The binder covers a surface made of a stretch of strand near the start of the target and a helix near its end, where acidic side chains lie among hydrophobic ones. The target is the RCK C-terminal domain of the Trk system potassium uptake protein TrkA homolog from Archaeoglobus fulgidus, and the binder is a nanobody. Every structure and binding effect here is computed, and none is measured.

Target sequence: MRIETLAEIEGTAVVEVVVRNTRLVGKALKDLPLPKDAIIGAIVRGNECLIPRGDTTIEYEDRLLVFAKWDEIEKIEEIFR

Starting nanobody: QVQLQESGGGLVQAGGSLRLSCAASGRTDRLYFMGWFRQAPGKEREFVATIDLDSGSTYYTDSVKGRFTISRDNAKNTVYLQMNSLKPDDTAVYYCAAGRYESSIYYKPQIYKYWGQGTQVTVSS

Predicted starting complex, target first:
């Protein structure tokens, strides 16, 4: 998992996480067990960048760009690991 | 869990040298960065140096470049801070820190989950 920050905004981070949890493969974003304040802003799949919707499904080894609070970063890692 | 233990602090005259060590124990196989922060009385904790444990890439705050060198042992669970040409402004408690994640914000304390208890470095004139 990789951690960045968008604009020096205190308390928030952008995390890049890889989908390795096969139980989540094929689930729509709206059905993922994310913290309520976390948002998936993009999916990098192969050479393409997808701007997802709630019904967009995730695939194995998708790279997700997740906007989250610092205190939620470990939970986000665990979800997709 | 990871525990960090610093050693090597002490009193030294300006222009002198010290070498700090930080030994990590526990689940060290998941560490990405190990590094050093420092805190002088009445000031906020500031970044000093860090090393990417896998690649060996090193990063420094500007005020220590050319004087301080961070390195790691072969097992990648001990890091060293060689501090040369010490100045009174380097006086601080030095904290070892370790983080689990790759990040371009390696200088922010928030990416470091594990911290040592600190070791005092005092540089006299």
């Amino acid at each position: 998992m990789r951690i960045e920050t968008l604009a020096e905004i205190e308390g928030t981070a952008v995390v890049e996480v890889v989908v390795r949890n096969t139980r989540l493969v094929g689930k729509a974003l709206k059905d993922l067990p994310l913290p309520k304040d976390a948002i998936i802003g993009a999916i990098v799949r192969g050479n393409e960048c997808l701007i997802p919707r709630g019904d967009t499904t995730i695939e194995y080894e998708d790279r997700l760009l997740v906007f989250a609070k610092w205190d939620e970063i470990e939970k986000i890692e665990e979800i997709f690991r | 869990q990871v525990q960090l233990q610093e050693s090597g602090g002490g009193l030294v005259q300006a222009g002198g040298s010290l070498r700090l060590s930080c030994a990590a124990s526990g689940r060290t196989d998941r560490l990405y960065f190990m590094g050093w922060f420092r805190q002088a009385p009445g000031k906020e904790r500031e970044f000093v140096a860090t090393i990417d444990l896998d690649s060996g890439s090193t990063y420094y705050t500007d005020s220590v470049k050319g004087r301080f060198t961070i390195s790691r042992d072969n097992a990648k669970n001990t890091v060293y801070l060689q501090m040369n040409s010490l100045k009174p402004d380097d006086t601080a408690v030095y904290y070892c820190a370790a983080g689990r994640y790759e990040s371009s914000i390696y200088y922010k304390p928030q990416i470091y989950k594990y911290w040592g208890q600190g070791t005092q470095v005092t540089v006299s004139s």

Numbering is sequential along each chain, with no antibody scheme. Arg30 and Tyr32 in CDR1 and the CDR3 residues from 100 to 113 are the binder's; all other residues named are the target's. At the start, Tyr101 lies against Ile3 and Ile73, while Ile105, Gln110 and Ile111 gather around Trp70. Salt bridges join Arg30 to Glu77, Arg100 to Glu74 and Glu77, Lys108 to Glu8, and Lys113 to Glu74. Each candidate is built on the reference, the best design so far, and compared with it.

The first candidate combines Y101F and E102K. Tyr101 rests on the target's Met1, Ile3, Ile73 and Glu77, hydrogen-bonding to the last, while Glu102 only grazes Met1, Arg2 and Ile3. The predicted outcome is a gain, and both changes carry forward. Phe101 lies against Ile3, Ile73, Glu74 and Glu77. Lys102 forms a salt bridge with Glu4 and pairs backbones with Thr5, though Arg100 loses its bridge to Glu77. Reversing the charge near Glu4 plausibly helps, but the two effects cannot be separated.

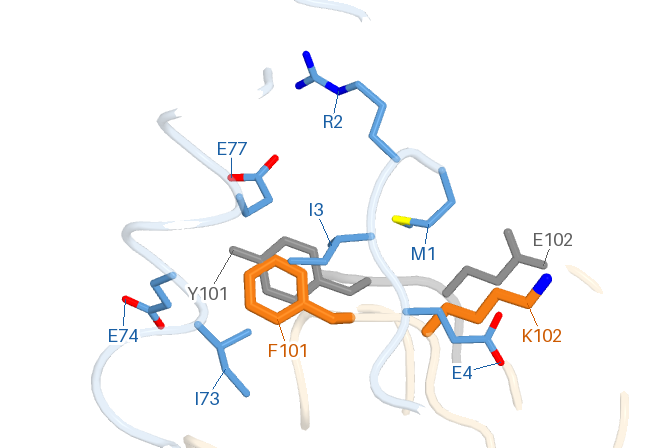
Y101F and E102K near Ile3, Glu4, Ile73 and Glu77, with old side chains gray, new ones orange and target residues blue. The close-ups each come from a single predicted structure, whose polar contacts are dashed; a bond that most other predictions lack is treated as absent in the text.

I105N replaces an isoleucine nestled against the target's Thr5, Leu6, Ala7 and Trp70. The short version: much worse predicted binding. No reliable complex emerges, perhaps because a polar amide cannot replace hydrocarbon packing beside the tryptophan.

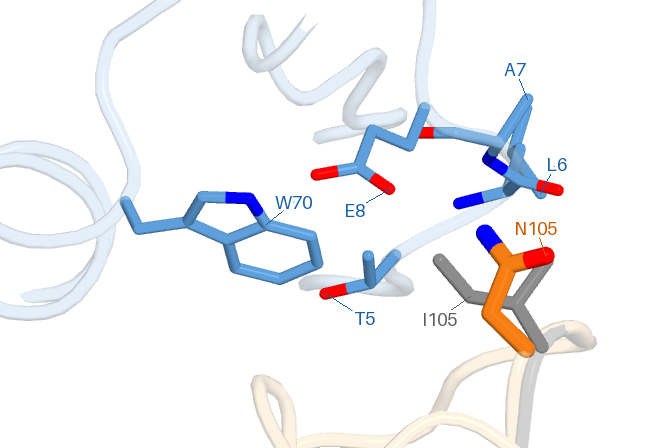
I105N overlaid on the earlier pose, with Thr5, Leu6, Ala7 and Trp70.

S103G removes the side chain of a serine that hydrogen-bonds to the backbone of the target's Thr5. Basically, it pushes predicted binding sharply downward. The binder's placement becomes uncertain. Glycine has no hydroxyl and adds flexibility, and either could unsettle the loop along the strand.

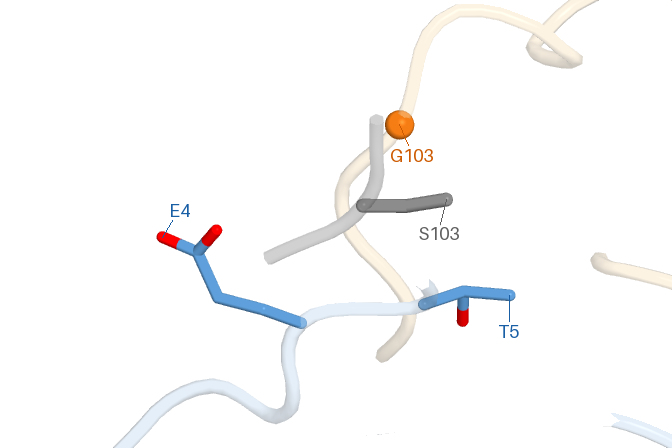
S103G beside Glu4 and Thr5.

R100S and I105K come together. Arg100 leans on and salt-bridges the target's Glu74, close to the like-charged Arg81, and Ile105 covers Thr5 through Ala7 and Trp70. The computed outcome against the reference is a large loss, with no dependable pose. Removing a salt bridge and putting charge on a hydrophobic patch could each contribute.

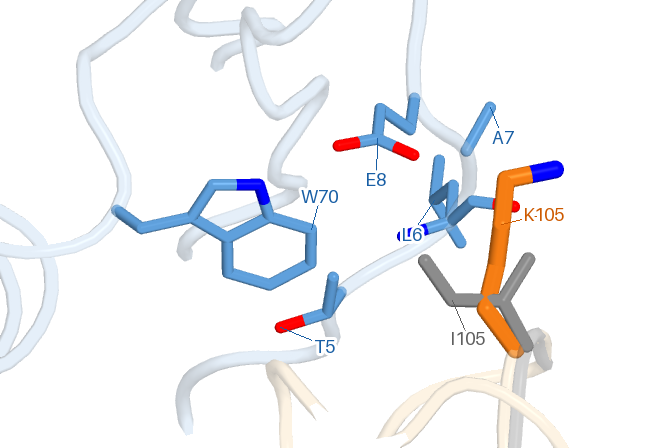
I105K overlaid on the earlier pose, with Thr5, Leu6, Ala7 and Trp70.

Q110Y puts an aromatic ring where glutamine rests on the target's Trp70. In short, binding is expected to be much worse. The complex cannot be placed with confidence, and the long phenol side chain may be a poor fit here.

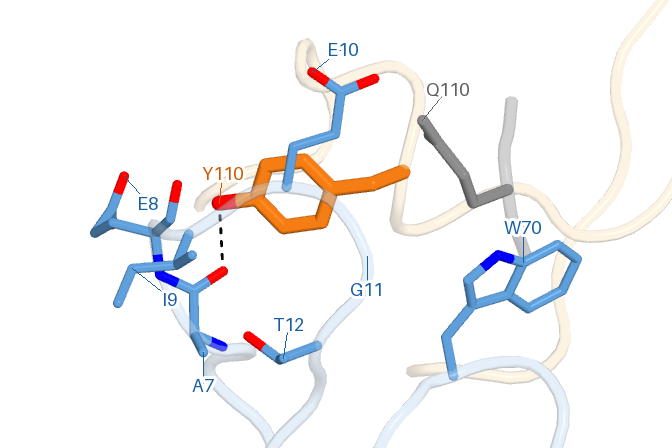
Q110Y near Ala7, Glu8 and Trp70.

I105M offers an unbranched hydrophobic chain to the target's Thr5, Leu6, Ala7 and Trp70, all touched by the isoleucine. This moves predicted binding downward. Met105 keeps only Ala7, although the binder's Lys108 now lies against Glu8. Hydrophobicity alone seems insufficient without the right shape.

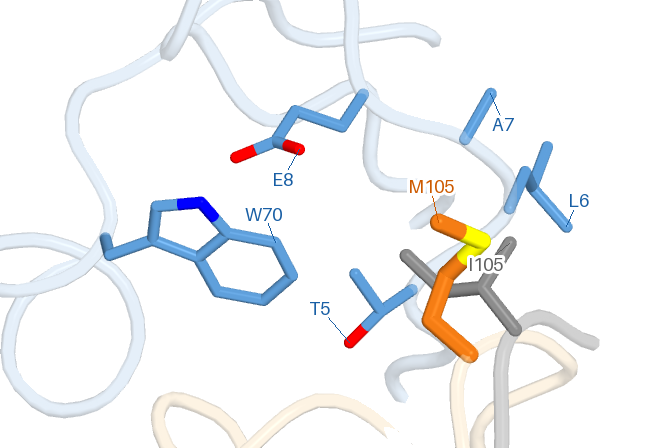
I105M with Thr5, Leu6, Ala7 and Trp70.

Y32I changes a CDR1 tyrosine that lies against the target's Met1. The modelled result is a loss. Ile32 hardly reaches the methionine, so the shorter side chain probably gives up useful packing at this edge of the site.

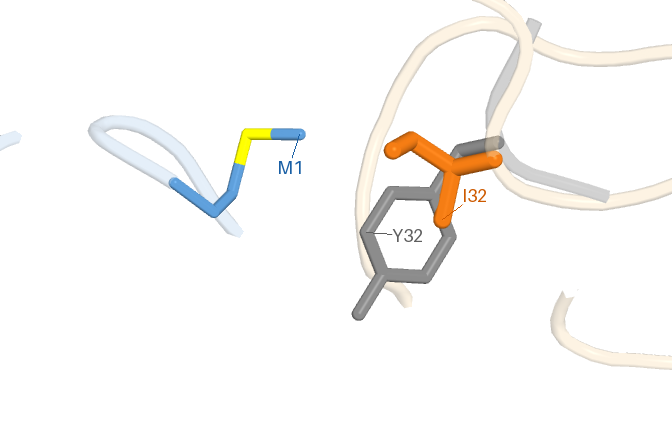
Y32I beside Met1.

I105Q places an amide where isoleucine meets the target's Thr5, Leu6, Ala7 and Trp70. The short version: binding is predicted to be far weaker. As with asparagine, no trustworthy pose appears, which suggests that extra length does not rescue a polar group here.

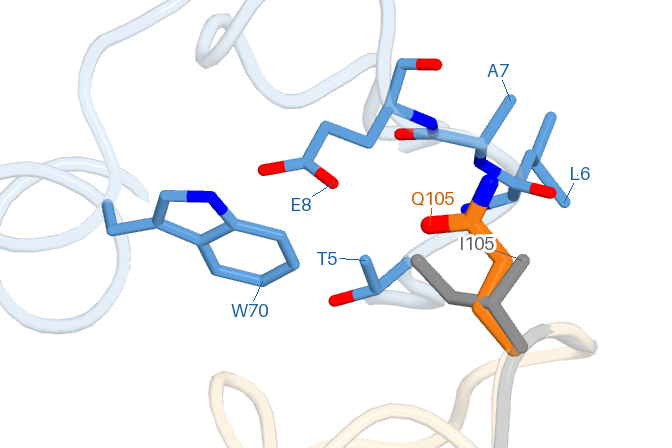
I105Q overlaid on the earlier pose, with Thr5, Leu6, Ala7 and Trp70.

I111Y enlarges a residue that touches the target's Thr5 and Trp70. It drives predicted binding steeply downward, leaving the binding arrangement unresolved. There may be too little room for a ring between strand and helix.

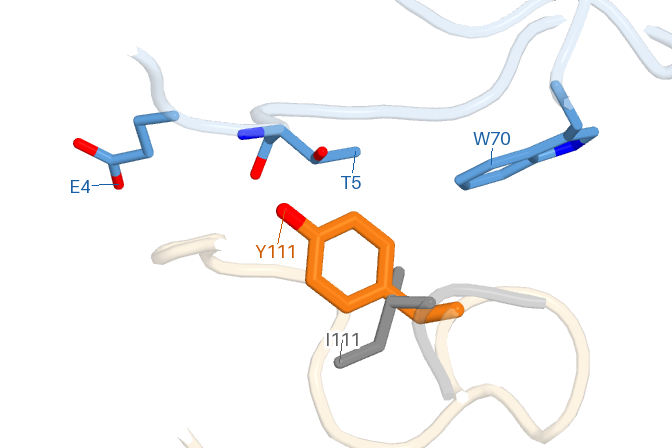
I111Y overlaid on the earlier pose, with Glu4, Thr5 and Trp70.

I111V trims one carbon from that same isoleucine against Thr5 and Trp70. The computed outcome is a gain, and this becomes the reference. Val111 keeps Trp70, while both it and Ile105 leave Thr5. The binder's Ser103 gains a hydrogen bond to the Thr5 side chain, and Lys108 settles against Glu8. Less bulk may let the loop seat better, consistent with the tyrosine result.

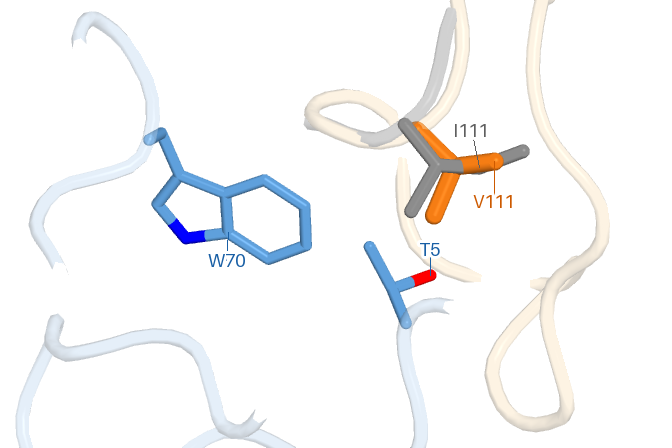
I111V with Thr5 and Trp70.

S103N replaces the serine that now hydrogen-bonds to both backbone and side chain of the target's Thr5. In brief, modelled binding is much worse, and no convincing complex forms. Asparagine can make hydrogen bonds, but probably not with the short reach and geometry of this hydroxyl.

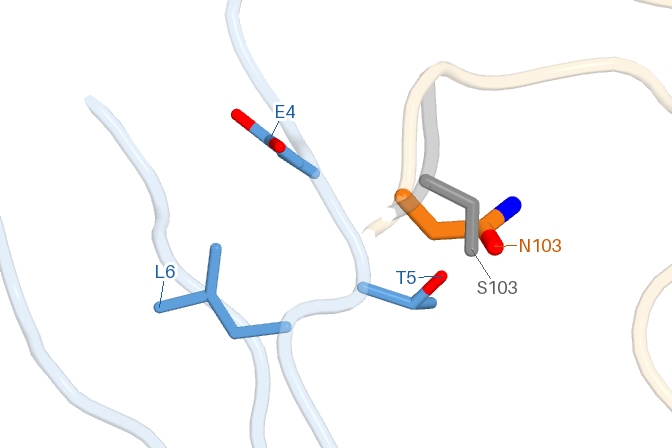
S103N overlaid on the earlier pose, with Glu4, Thr5 and Leu6.

R100Y and Q110R alter the arginine that bridges to the target's Glu74 near Arg81 and the glutamine on Trp70. Together they push predicted binding downward. Tyr100 touches Glu74 without a salt bridge, and Arg110 stays on Trp70. The binder's Val111 loses its packing on Trp70, as does Lys108 on Glu8. Either the missing charge pair or a disturbance around the tryptophan could be responsible.

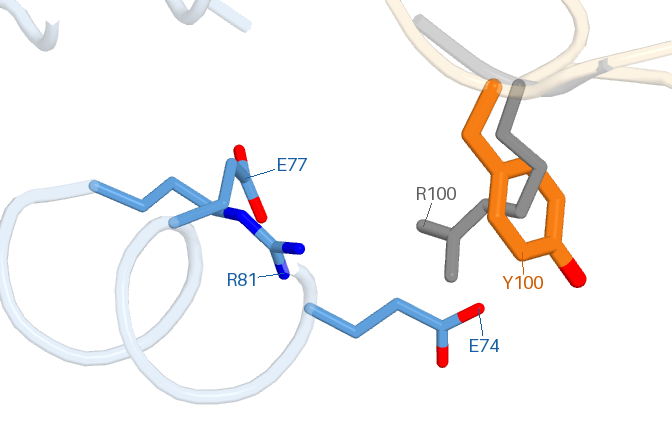
R100Y with Glu74, Glu77 and Arg81.

Q110H puts an imidazole in place of the glutamine on the target's Trp70. The predicted outcome is a gain, and the change is kept. His110 still lies on Trp70 and hydrogen-bonds to both it and Glu8. The binder's Ser104 trades a hydrogen bond to Glu4 and packing on Leu6 for a bond to the Leu6 backbone. A compact polar ring appears to fit where the larger tyrosine does not.

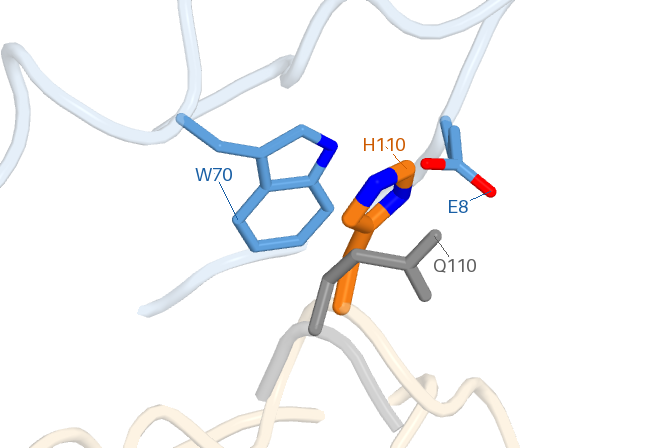
Q110H with Glu8 and Trp70.

K102S and S104R shift a positive charge along CDR3. Lys102 lies on and salt-bridges the target's Glu4, Ser104 bonds to the Leu6 backbone, and both pair backbones with Thr5. The short version: better predicted binding, so both changes join the reference. Ser102 hydrogen-bonds to Glu4, while Arg104 takes over the salt bridge and lies across Glu4 and Leu6, despite the nearby Arg63. The backbone pairing survives, Ile105 reaches Glu8, and Tyr32 leaves Met1. Fuller engagement of the strand may explain the pair's advantage.

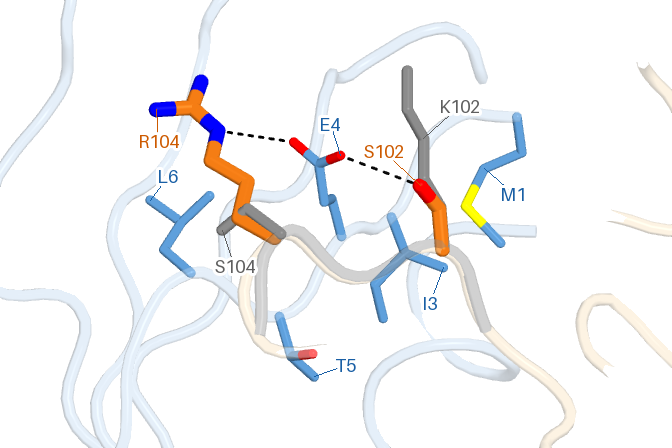
K102S and S104R along Ile3, Glu4, Thr5 and Leu6.

S103R exchanges the serine bonded to the target's Thr5 for a long cation. Basically, predicted binding goes down. Arg103 makes a salt bridge and a backbone hydrogen bond with Glu4, but the interface rearranges. The binder's Arg30 bridges to Glu78, Tyr32 bonds to Glu77 and Arg100 to the Trp70 backbone, while Phe101 leaves Ile3. The new polar contacts apparently do not repay the lost fit at Thr5 and Ile3.

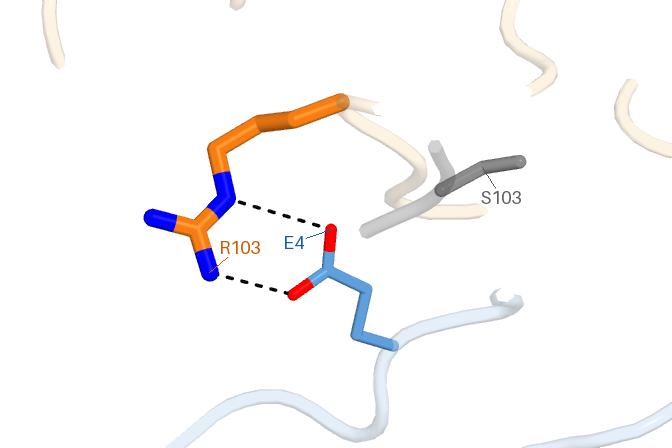
S103R beside Glu4, with the old binder overlaid on the new pose.

R100K and S102A are tested together. Arg100 bridges to the target's Glu74 near Arg81, and Ser102 hydrogen-bonds to Glu4 and pairs backbones with Thr5. The modelled outcome is a wash, so the reference stands. Lys100 keeps the bridge without the close approach to Arg81. Ala102 loses the bond to Glu4 but keeps its packing there and the backbone pairing. Both changes may be tolerated, or small effects may cancel.

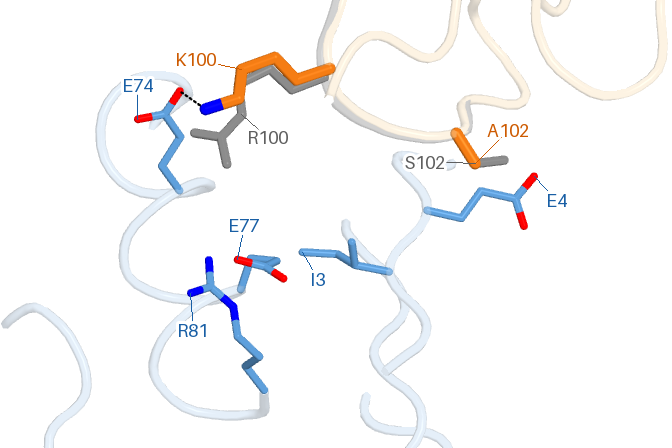
R100K and S102A with Glu4, Glu74, Glu77 and Arg81.

I105L moves the branch point of the side chain touching the target's Leu6, Ala7, Glu8 and Trp70. In short, binding is expected to be worse. Leu105 has the same partners, and the only contact lost is the packing of the binder's Arg104 on Glu4. That explains little, though isoleucine's branching may shape the loop better.

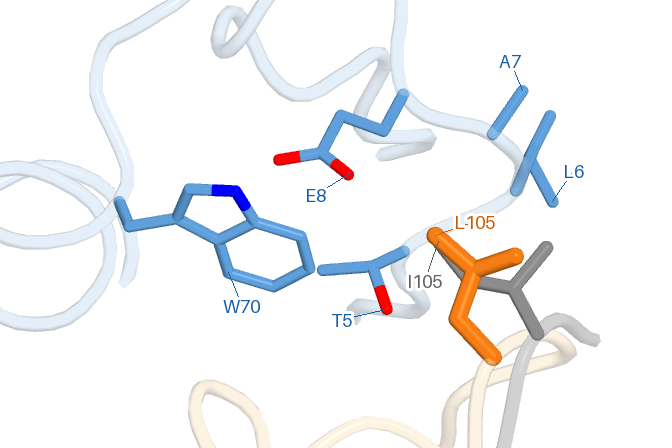
I105L with Leu6, Ala7, Glu8 and Trp70.

R104S and H110K replace the arginine spanning the target's Glu4 and Leu6 and the histidine bonded to Glu8 and Trp70. They push predicted binding far downward. Ser104 retains only bonds to the Thr5 and Leu6 backbone, while Lys110 touches Trp70 and bridges to Glu8. The binder's Ser102 loses its bond to Glu4, Ile105 leaves Glu8, and Val111 leaves Trp70. Weakening the hold on both Glu4 and Trp70 probably outweighs the new bridge, but neither change is isolated.

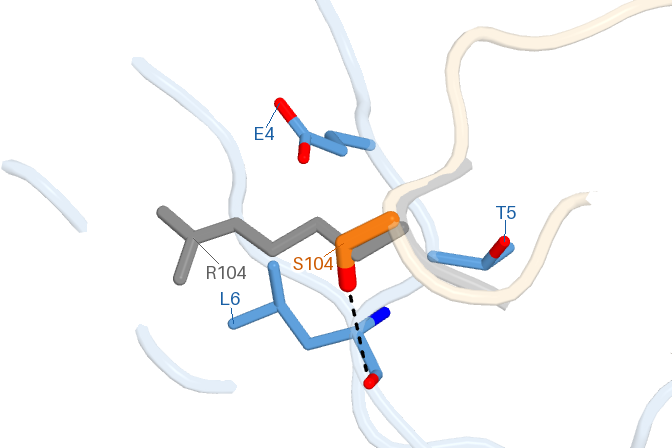
R104S with Glu4, Thr5 and Leu6.

R100S and F101W change the arginine paired with the target's Glu74 and the phenylalanine on Ile3, Ile73, Glu74 and Glu77. The computed outcome against the reference is a loss. Ser100 makes no lasting contact, Trp101 keeps all those partners except Glu77, and Ile105 shifts from Glu8 to Thr5. The missing salt bridge is a plausible cause, although the larger ring may share the cost.

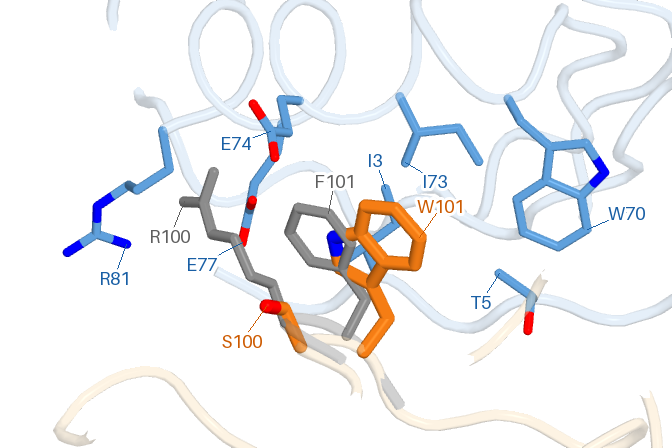
R100S and F101W with Ile3, Ile73, Glu74 and Glu77.

The best design overall is the reference established by K102S and S104R. Relative to the start it carries Y101F, E102S, S104R, Q110H and I111V. It is predicted to bind far better, with a confidently modelled interface.

Final nanobody: QVQLQESGGGLVQAGGSLRLSCAASGRTDRLYFMGWFRQAPGKEREFVATIDLDSGSTYYTDSVKGRFTISRDNAKNTVYLQMNSLKPDDTAVYYCAAGRFSSRIYYKPHVYKYWGQGTQVTVSS

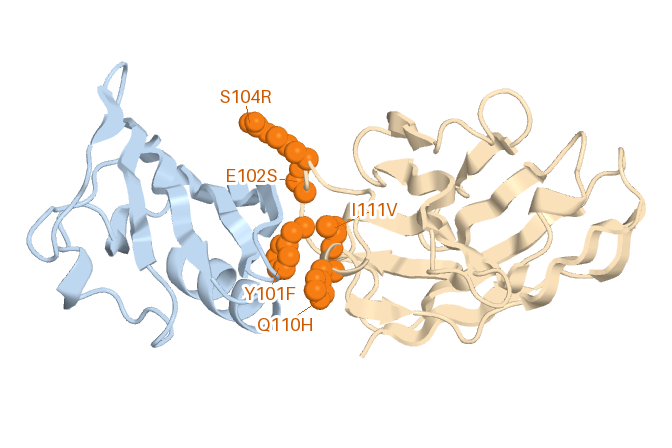
The final complex, with the target pale blue, the binder pale orange and side chains that differ from the start as orange spheres.

The predictions favor a CDR3 that pairs with the target's strand at Thr5 through the backbone of positions 102 and 104, with serine at 103 bonding to the same threonine. Glycine, asparagine and arginine all do worse at 103. Around Trp70 they favor closely fitted side chains: isoleucine at 105, a small valine at 111, and histidine at 110, which also reaches Glu8. Phenylalanine at 101 covers Ile3 and Ile73, though its effect is never isolated.

Positive side chains meet the surrounding glutamates: Arg104 at Glu4, Lys108 at Glu8, Arg30 at Glu77, and Lys113 with arginine or lysine at 100 at Glu74. Every candidate lacking the charge at 100 is predicted to bind worse, though each has a second change. The predictions argue against polar residues or even other hydrophobic shapes at 105, tyrosine at 110 or 111, and adding a salt bridge at the expense of the fit along the strand and around Trp70.